The starting design is a 76-residue minibinder that lays its first and third helices against a largely helical face of a DinB family protein from Terriglobia.

Target: MDLTVHFQLLARYNRIANERLYSTCACLNDAEYRKQRPGSFGSIHGLLNHILLGDRRWMGLFEEGQRATPPLGQILYDDFASLRSARVREDARIEAFFSDLDVGFWGRSFPYTNNQGKDYIESAHVACSHLFNHQTHHRGQVHIMLSQAEVAPPALDLHRIINP

Starting design: QYRRSRRSIEQFAKVDRLADQADQMFAEMKKNGGTDEEFAAYNAVKERLLEALREAIRNGSPGERAIYERLMAAVR

In silico complex, binder last:
Amino acid sequence: MDLTVHFQLLARYNRIANERLYSTCACLNDAEYRKQRPGSFGSIHGLLNHILLGDRRWMGLFEEGQRATPPLGQILYDDFASLRSARVREDARIEAFFSDLDVGFWGRSFPYTNNQGKDYIESAHVACSHLFNHQTHHRGQVHIMLSQAEVAPPALDLHRIINP
Amino acid sequence: QYRRSRRSIEQFAKVDRLADQADQMFAEMKKNGGTDEEFAAYNAVKERLLEALREAIRNGSPGERAIYERLMAAVR
């Protein structure tokens, strides 16, 4: 299987999964959206912002090289509608990136320095795998928080989204 | 392919900036009420966003074109 074709599938799944998750989150009142809960990043609001920040960091690294980035917990958009709009656009950016990717990309490695000053070199396929794995990990955290807010979480099974 | 990738990066950046600007203007009008002048400025930014999306569609690969068409449909 071509790596580009594989990641095109993951990008398509990612867009649809986020559409479903954000549509469900839109049913929350503001208090439940912002409610502090046990776990990383504090709230559904915090988690959704963190996922977007992570994606912007990886896409920036792939497209432009490492730039200074905000702290991992920074709120990018306080307003849910603005965050949702930015999520839709970033998912489109991700799909576009893989839609016509040069196969030479898979031979690249990406040096970067993390927020603690530690240096890494990531191969392209590991970095791209992490981009989507990171989203799935944190979408799972939002999924359980929706249940805690008594909102039915969306169905996010990959094979059903790809082949409904 | 770096030149095509760079052009794709610049096209997205323009669309993203204009959409973000329109969202911020709308949020402010929603929060505080909007004047006719503010609403007109918001609509002008939306028109620039639509033109940037049409340009991205014209310049995009077949895959990029479909993606930008989906984004443009969401603006309307």
């Amino acid at each position: 299987m071509d790596l580009t074709v594989h990641f095109q599938l993951l990008a398509r799944y990612n867009r649809i999964a986020n559409e479903r998750l954000y549509s469900t989150c839109a049913c929350l009142n503001d208090a439940e959206y912002r409610k502090q809960r046990p776990g990383s990043f504090g709230s559904i609001h915090g988690l959704l912002n963190h996922i977007l920040l992570g994606d912007r960091r990886w896409m920036g690294l792939f497209e432009e090289g490492q730039r200074a980035t905000p702290p991992l917990g920074q709120i990018l958009y306080d307003d849910f509608a603005s965050l949702r709009s930015a999520r839709v656009r970033e998912d489109a950016r991700i799909e576009a990136f893989f839609s016509d990717l040069d196969v030479g990309f898979w031979g690249r490695s990406f040096p970067y320095t993390n927020n603690q000053g530690k240096d890494y070199i990531e191969s392209a396929h590991v970095a791209c795998s992490h981009l989507f794995n990171h989203q799935t990990h944190h979408r799972g955290q939002v999924h359980i928080m929706l249940s805690q807010a008594e909102v039915a979480p969306p169905a996010l099974d990959l094979h059903r989204i790809i082949n409904p | 392919q770096y030149r095509r990738s760079r052009r794709s990066i610049e096209q997205f950046a323009k669309v993203d900036r204009l959409a973000d600007q329109a969202d911020q203007m709308f949020a402010e009008m929603k929060k505080n009420g909007g004047t006719d002048e503010e609403f007109a400025a918001y609509n002008a930014v939306k028109e620039r966003l639509l033109e940037a999306l049409r340009e991205a569609i014209r310049n995009g690969s077949p895959g990029e074109r479909a993606i930008y068409e989906r984004l443009m449909a969401a603006v309307r």

All structures and outcomes here are computed, not measured, with each effect judged by comparing predicted interfaces.

On binder helix 1, Asp16, Asp20 and Asp23 form salt bridges with target Arg89, while Phe12 and Ala19 rest against it and Ile9 meets target Glu63. On helix 3, Ile67 and Leu71 cover target Ala92, and Arg70 pairs with target Glu95. Each mutant is compared with the baseline, the best design so far, and every swap is in the binder.

## Mutant 1

Q: Assume Q1N, D16W and I67H are introduced. Is binding predicted to drop?

A: Yes, it is predicted to drop sharply, and no reliable pose emerges. Residue 1 has no steady contact to lose, but tryptophan cannot replace Asp16's salt bridge to target Arg89, and polar histidine may suit target Ala92 and Ala96 poorly.

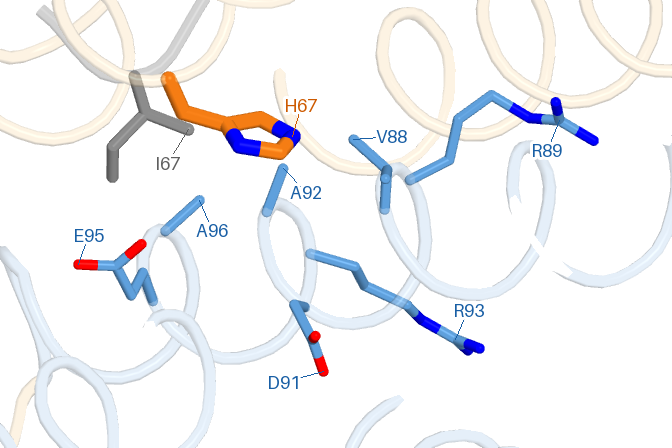
I67H is overlaid on the baseline pose near target Ala92, Glu95 and Ala96, with the old side chain gray, the new orange and target residues blue. Here and below, any dashes link polar atoms that lie close in one sampled model; a bond that most other predictions lack is treated as absent in the text.

## Mutant 2

Q: Are I9V, D16S and L71E predicted to strengthen or weaken binding?

A: They are predicted to weaken it greatly, leaving the placement uncertain. Valine shortens the side chain meeting target Glu63, serine removes a charge partner of target Arg89, and glutamate brings charge to a nonpolar contact with target Ala92. Any could contribute.

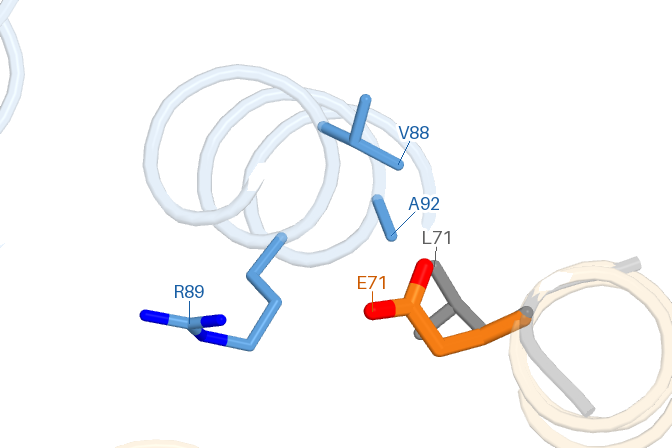
L71E is shown with target Val88, Arg89 and Ala92.

## Mutant 3

Q: Do Q1D, F12V and D23W hurt predicted binding?

A: Yes, badly, and the binder finds no convincing position. Asp23's hydrogen bond to target Ser85 and salt bridge to target Arg89 use a carboxylate that tryptophan lacks. Valine also offers less surface than Phe12 spreads over target Arg89 and Arg93.

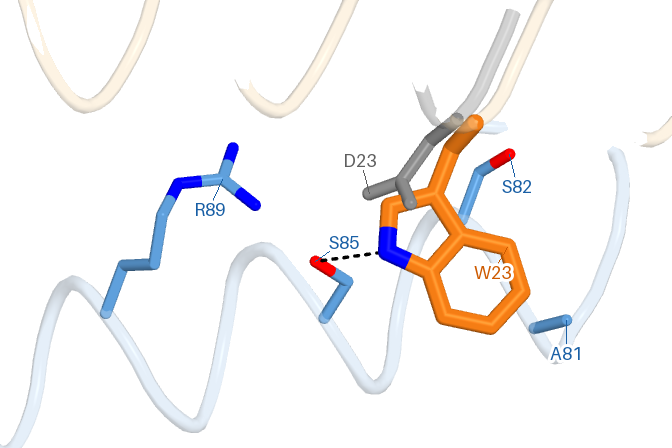
D23W is shown with target Ser82, Ser85 and Arg89.

## Mutant 4

Q: Is complex formation predicted to be favoured or disfavoured by I9K, F12Y and D23A?

A: Strongly disfavoured, with no dependable pose to inspect. Lysine could in principle pair with target Glu63, and tyrosine keeps a ring, so losing Asp23's polar bonds is a plausible cause, though not an isolated one.

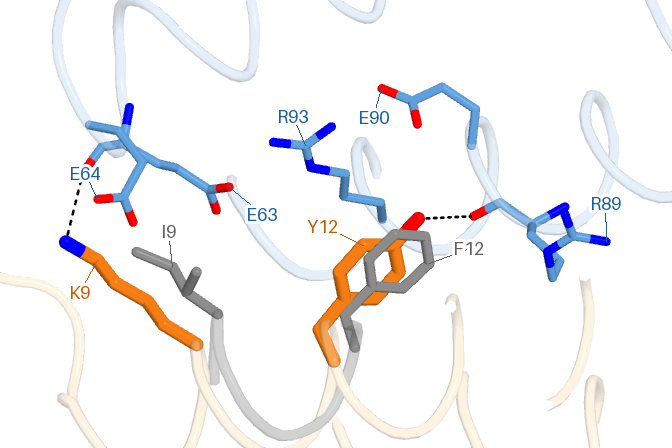
F12Y and I9K appear with target Glu63, Arg89 and Arg93.

## Mutant 5

Q: Can F12Q, A19R and G63A be regarded as beneficial for predicted engagement?

A: No, they are very detrimental, and the pose is unresolved. Arginine replaces an alanine lying against target Arg89, possibly causing crowding and repulsion. Phe12's ring also goes, and a methyl group appears where binder Gly63 grazes target Ser99.

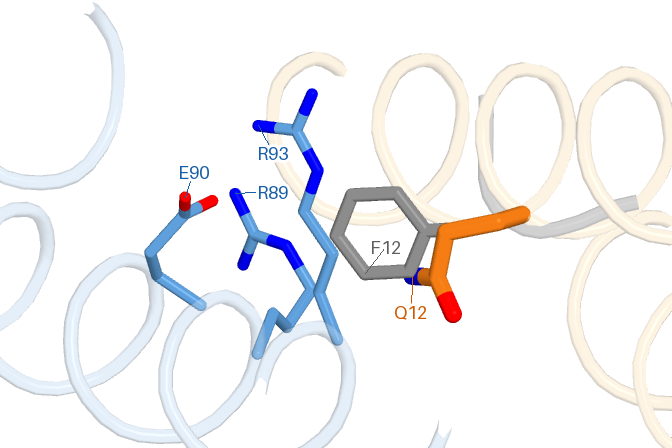
F12Q is overlaid on the baseline pose near target Arg89 and Arg93.

## Mutant 6

Q: Assume F12W and R70Q are introduced. Is binding predicted to drop?

A: Yes, a steep drop is predicted. Trp12 keeps contact with target Arg93 but loses Arg89. Neutral Gln70 gives up the salt bridge to target Glu95 and has no steady partner. Relieving the like-charge approach to target Arg15 apparently does not compensate.

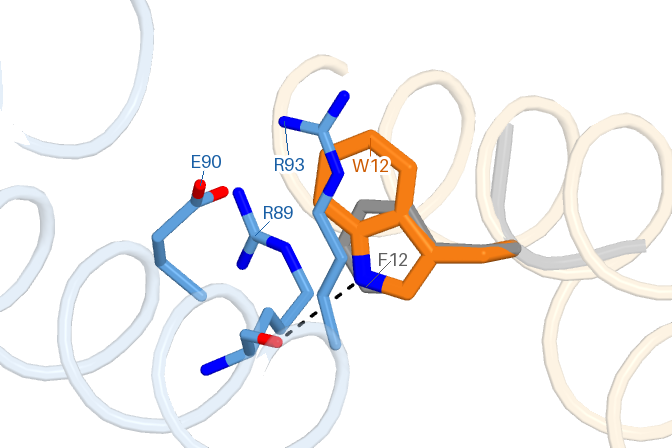
F12W is shown with target Arg89, Glu90 and Arg93.

## Mutant 7

Q: Are F12M and A19G predicted to strengthen or weaken binding?

A: Neither; predicted binding stays about the same. Met12 lies against target Ala92 and Arg93 instead of Arg89 and Arg93, while Gly19 only brushes target Arg89. Flexible, nonpolar methionine may substitute adequately for the ring. The starting design remains the baseline.

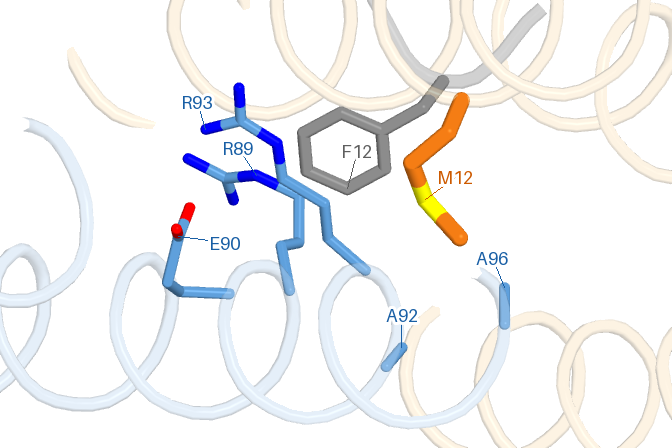
F12M is shown with target Arg89, Ala92 and Arg93.

## Mutant 8

Q: Do Q1L and I67F hurt predicted binding?

A: Yes, severely. Leu1 makes only glancing contact with target Arg108, and Phe67 meets target Ala92, Glu95 and Ala96 just as isoleucine does. The contacts do not explain the loss.

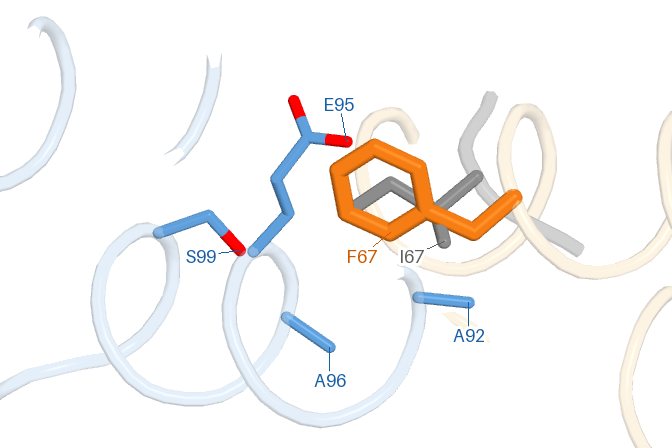
I67F is shown with target Ala92, Glu95 and Ala96.

## Mutant 9

Q: Is modelled complex formation favoured or disfavoured by R4L and F12H?

A: Heavily disfavoured. Where Arg4 only skims target Asp100, Leu4 settles against target Glu63 and Phe97. His12, however, retains only target Arg93, so the smaller, more polar ring's loss of target Arg89 may outweigh that gain.

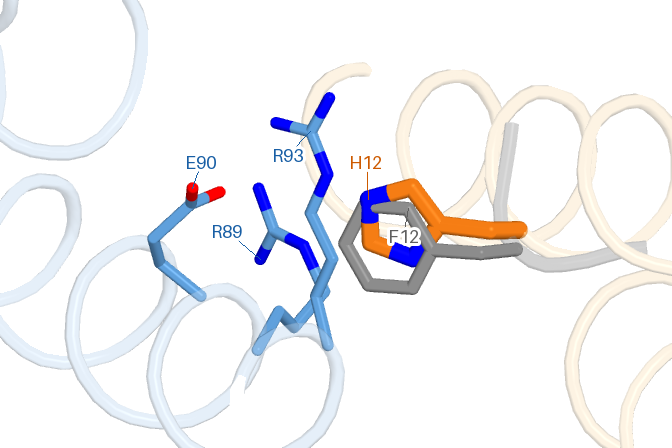
F12H is shown with target Arg89, Glu90 and Arg93.

## Mutant 10

Q: Can A19H and D20Y be expected to benefit engagement of the target?

A: No, they are predicted to be highly detrimental. His19 still touches target Arg89 and Tyr20 still touches target Tyr77, but Asp20's salt bridge to the former and hydrogen bond to the latter vanish. Binder Leu71 also leaves target Ala92. Added bulk seems a poor substitute for those polar bonds.

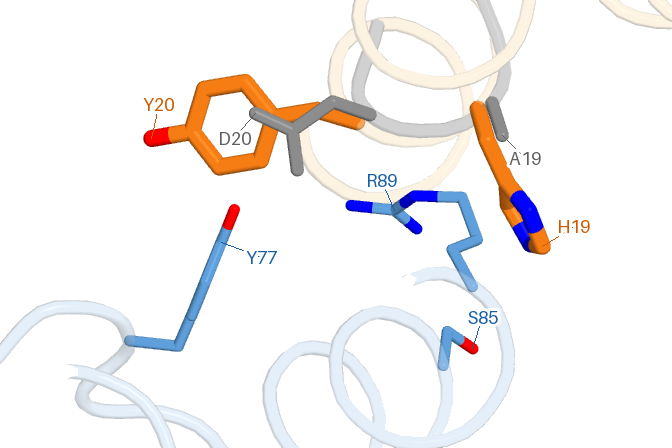
D20Y and A19H appear with target Tyr77, Ser85 and Arg89.

## Mutant 11

Q: Suppose F12L, D23K and R70K are made. Is binding predicted to fall?

A: Yes, it is predicted to fall a long way. The binder adopts a different pose in which none of the new residues holds a steady contact. Reversing the charge at position 23, beside target Arg89, may help displace it.

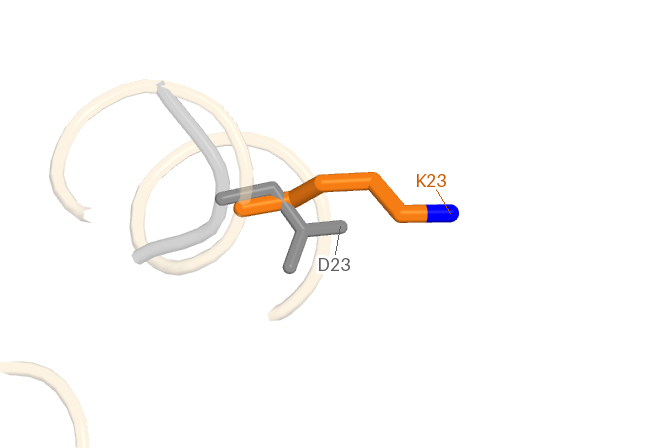
D23K is shown with the old binder overlaid on the new pose and no target residue close enough to draw.

## Mutant 12

Q: Are F12L, D20E and S61P predicted to strengthen or weaken binding?

A: They are predicted to weaken it drastically, with no trustworthy pose. Glutamate keeps Asp20's charge, but its length may spoil the fit to target Tyr77 and Arg89. Losing the ring at position 12, or stiffening the binder loop near target Ser99 and Asp100, could equally matter.

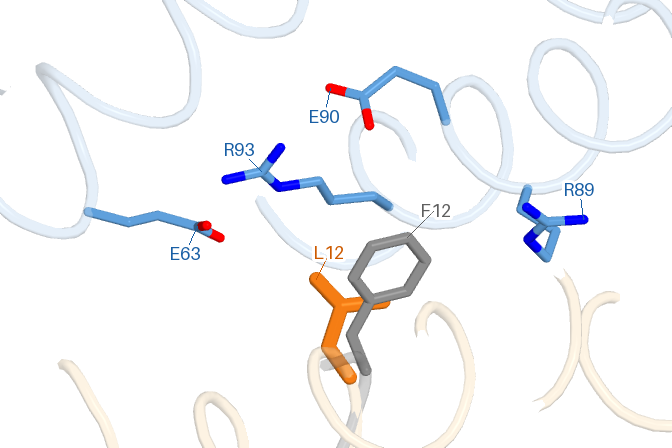
F12L is overlaid on the baseline pose near target Arg89 and Arg93.

## Mutant 13

Q: Do I9L and A19I hurt predicted binding?

A: Yes, greatly, and the arrangement of the complex becomes uncertain. Both swaps stay nonpolar, which suggests a problem of shape: Ile19 may crowd target Arg89, or Leu9 may fit less well against target Glu63.

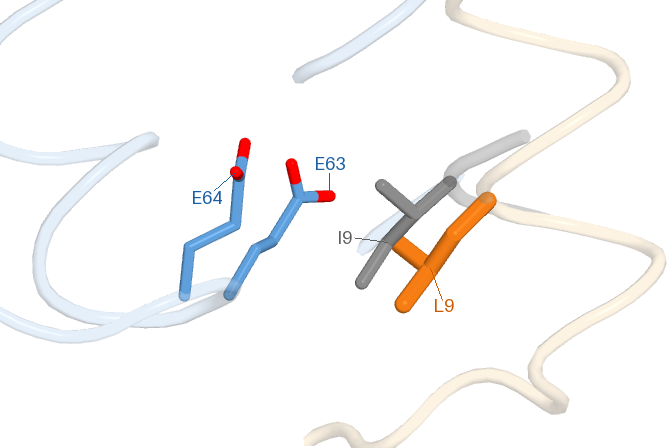
I9L is overlaid on the baseline pose near target Glu63 and Glu64.

## Mutant 14

Q: Is complex formation predicted to be favoured or disfavoured by A19G and S61T?

A: Favoured, and both swaps enter the baseline. Thr61, with its extra methyl group, rests against target Asp100, which serine only grazes. Gly19 eases off target Arg89, binder Asp23 gains target Ser82, and binder Leu71 trades target Ala92 for Val88 and Arg89. Glycine may give helix 1 room to settle, but neither swap is tested alone.

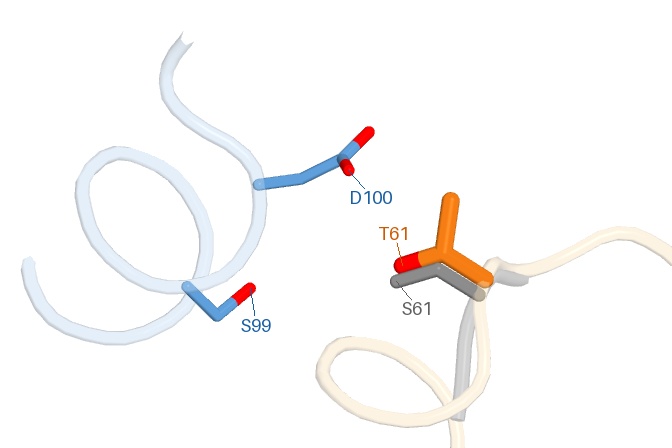
S61T is shown with target Ser99 and Asp100.

## Mutant 15

Q: Can R4I, I9W and D23K be regarded as beneficial for predicted engagement?

A: No, they are strongly detrimental, and no clear pose forms. In this baseline, binder Arg4 forms a salt bridge with target Glu63 and leans on target Phe97. Isoleucine cannot keep that bridge, Trp9 adds bulk nearby, and Lys23 would probably repel target Arg89.

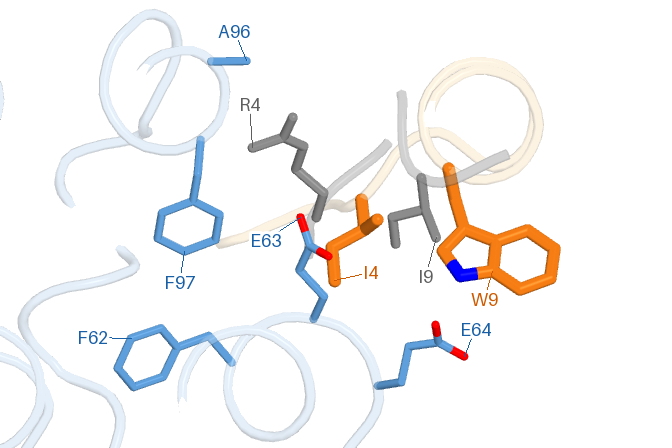
R4I and I9W are overlaid on the baseline pose near target Glu63, Glu64 and Phe97.

## Mutant 16

Q: Assume R4G, T61Y and I67Y are introduced. Is binding predicted to drop?

A: Yes, the predicted drop is large, and the binder cannot be placed reliably. Glycine removes Arg4's link to target Glu63. The tyrosines may be too bulky where Thr61 meets target Asp100 and Ile67 covers target Ala92 and Ala96.

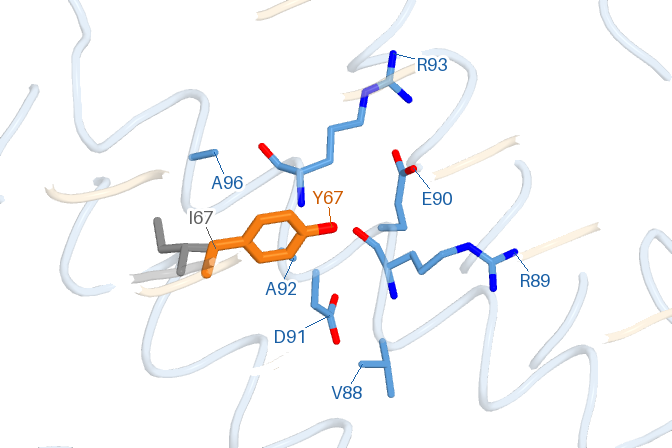
I67Y is overlaid on the baseline pose near target Ala92, Arg93 and Ala96.

## Mutant 17

Q: Are Y2F, I9R and L71M predicted to strengthen or weaken binding?

A: They are predicted to weaken it greatly. Binder Tyr2 lies against target Leu101, Asp102 and Phe105, whereas Phe2 merely brushes target Arg108. Arg9 touches target Glu63 without gaining a salt bridge, and Met71 shifts from target Val88 to Ala92 while keeping Arg89. Losing the tyrosine's contacts may be part of the cost.

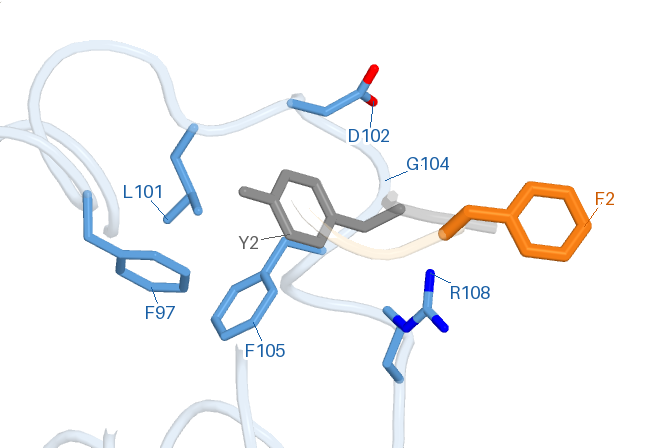
Y2F is shown with target Leu101, Asp102, Phe105 and Arg108.

## Mutant 18

Q: Do Y2H, F12K and D16S hurt predicted binding?

A: Yes, severely, leaving no credible pose. Lys12 would put positive charge beside target Arg89 and Arg93 just as Ser16 removes a balancing acid. Histidine may also fail to reproduce Tyr2's contacts around target Phe105.

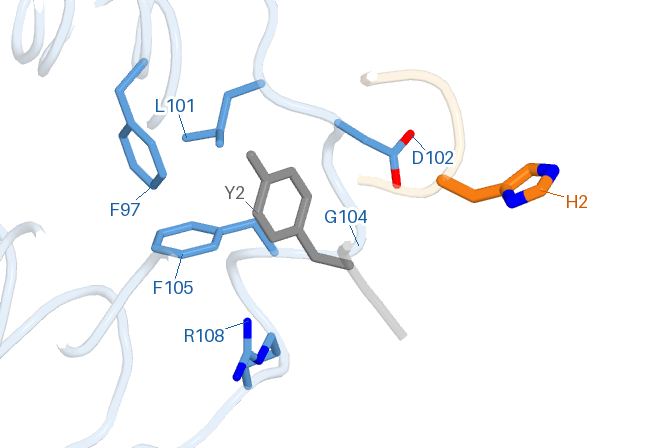
Y2H is overlaid on the baseline pose near target Leu101, Asp102 and Phe105.

## Mutant 19

Q: Is modelled complex formation favoured or disfavoured by R3F, A27V and M29I?

A: Favoured, and all three join the baseline. Arg3 has no steady partner, but Phe3 lies against target Phe105 and Arg108, both suitable neighbours for an aromatic ring. Val27 firms up alanine's faint contact with target Asp79, and binder Tyr2 gains target Glu63 and Glu64. Residue 29 stays out of steady contact. The added packing probably helps, although the swaps' shares cannot be separated.

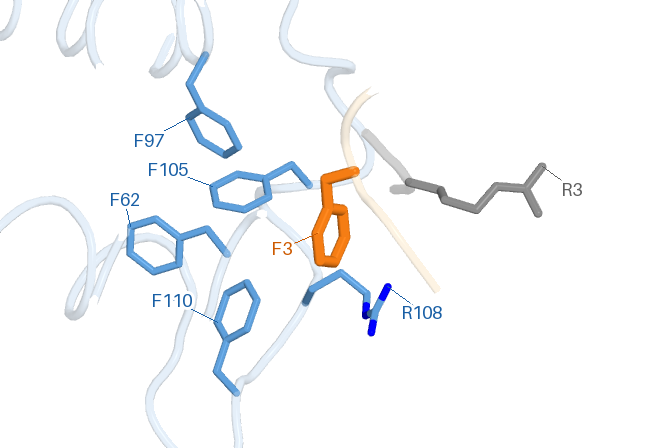
R3F is shown with target Phe97, Phe105 and Arg108.

## What the target wants

The best design is mutant 19, which carries R3F, A19G, A27V, M29I and S61T. It is predicted to bind far better than the start, with a confidently modelled interface.

Final design: QYFRSRRSIEQFAKVDRLGDQADQMFVEIKKNGGTDEEFAAYNAVKERLLEALREAIRNGTPGERAIYERLMAAVR

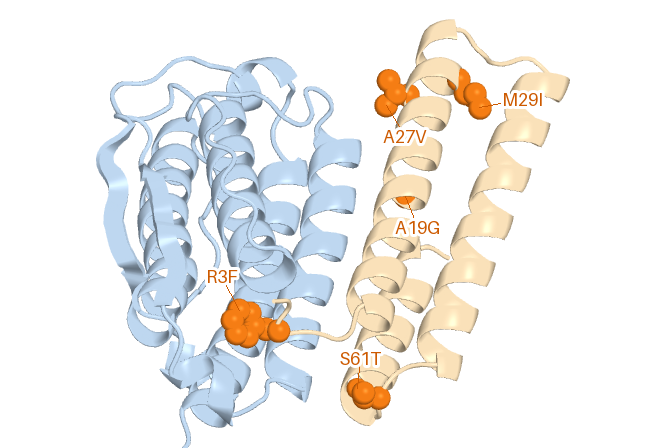
The final complex shows the target in pale blue, the binder in pale orange and side chains that differ from the start as orange spheres.

The predictions favour aspartates at binder positions 16, 20 and 23 around target Arg89, with the latter two also hydrogen-bonding to target Tyr77 and Ser85. Beside them, they favour a tiny residue at 19 and phenylalanine at 12, although methionine is tolerated together with Gly19. On helix 3, aliphatic Ile67 and Leu71 cover the target helix from Val88 to Ala96, and Arg70 pairs with target Glu95.

The predicted gains come with added contact at the edges: Phe3 against target Phe105 and Arg108, Val27 against target Asp79, and Thr61 hydrogen-bonded to target Asp100. Binder Tyr2, Arg4 and Ile9 gather around target Glu63.

The predictions argue against replacing the three aspartates, enlarging residue 19, putting positive charge near target Arg89, or placing a ring at 67. Because every mutant combines swaps, these preferences are inferred from recurring patterns. Together they favour keeping the acidic centre intact and extending the packing around it.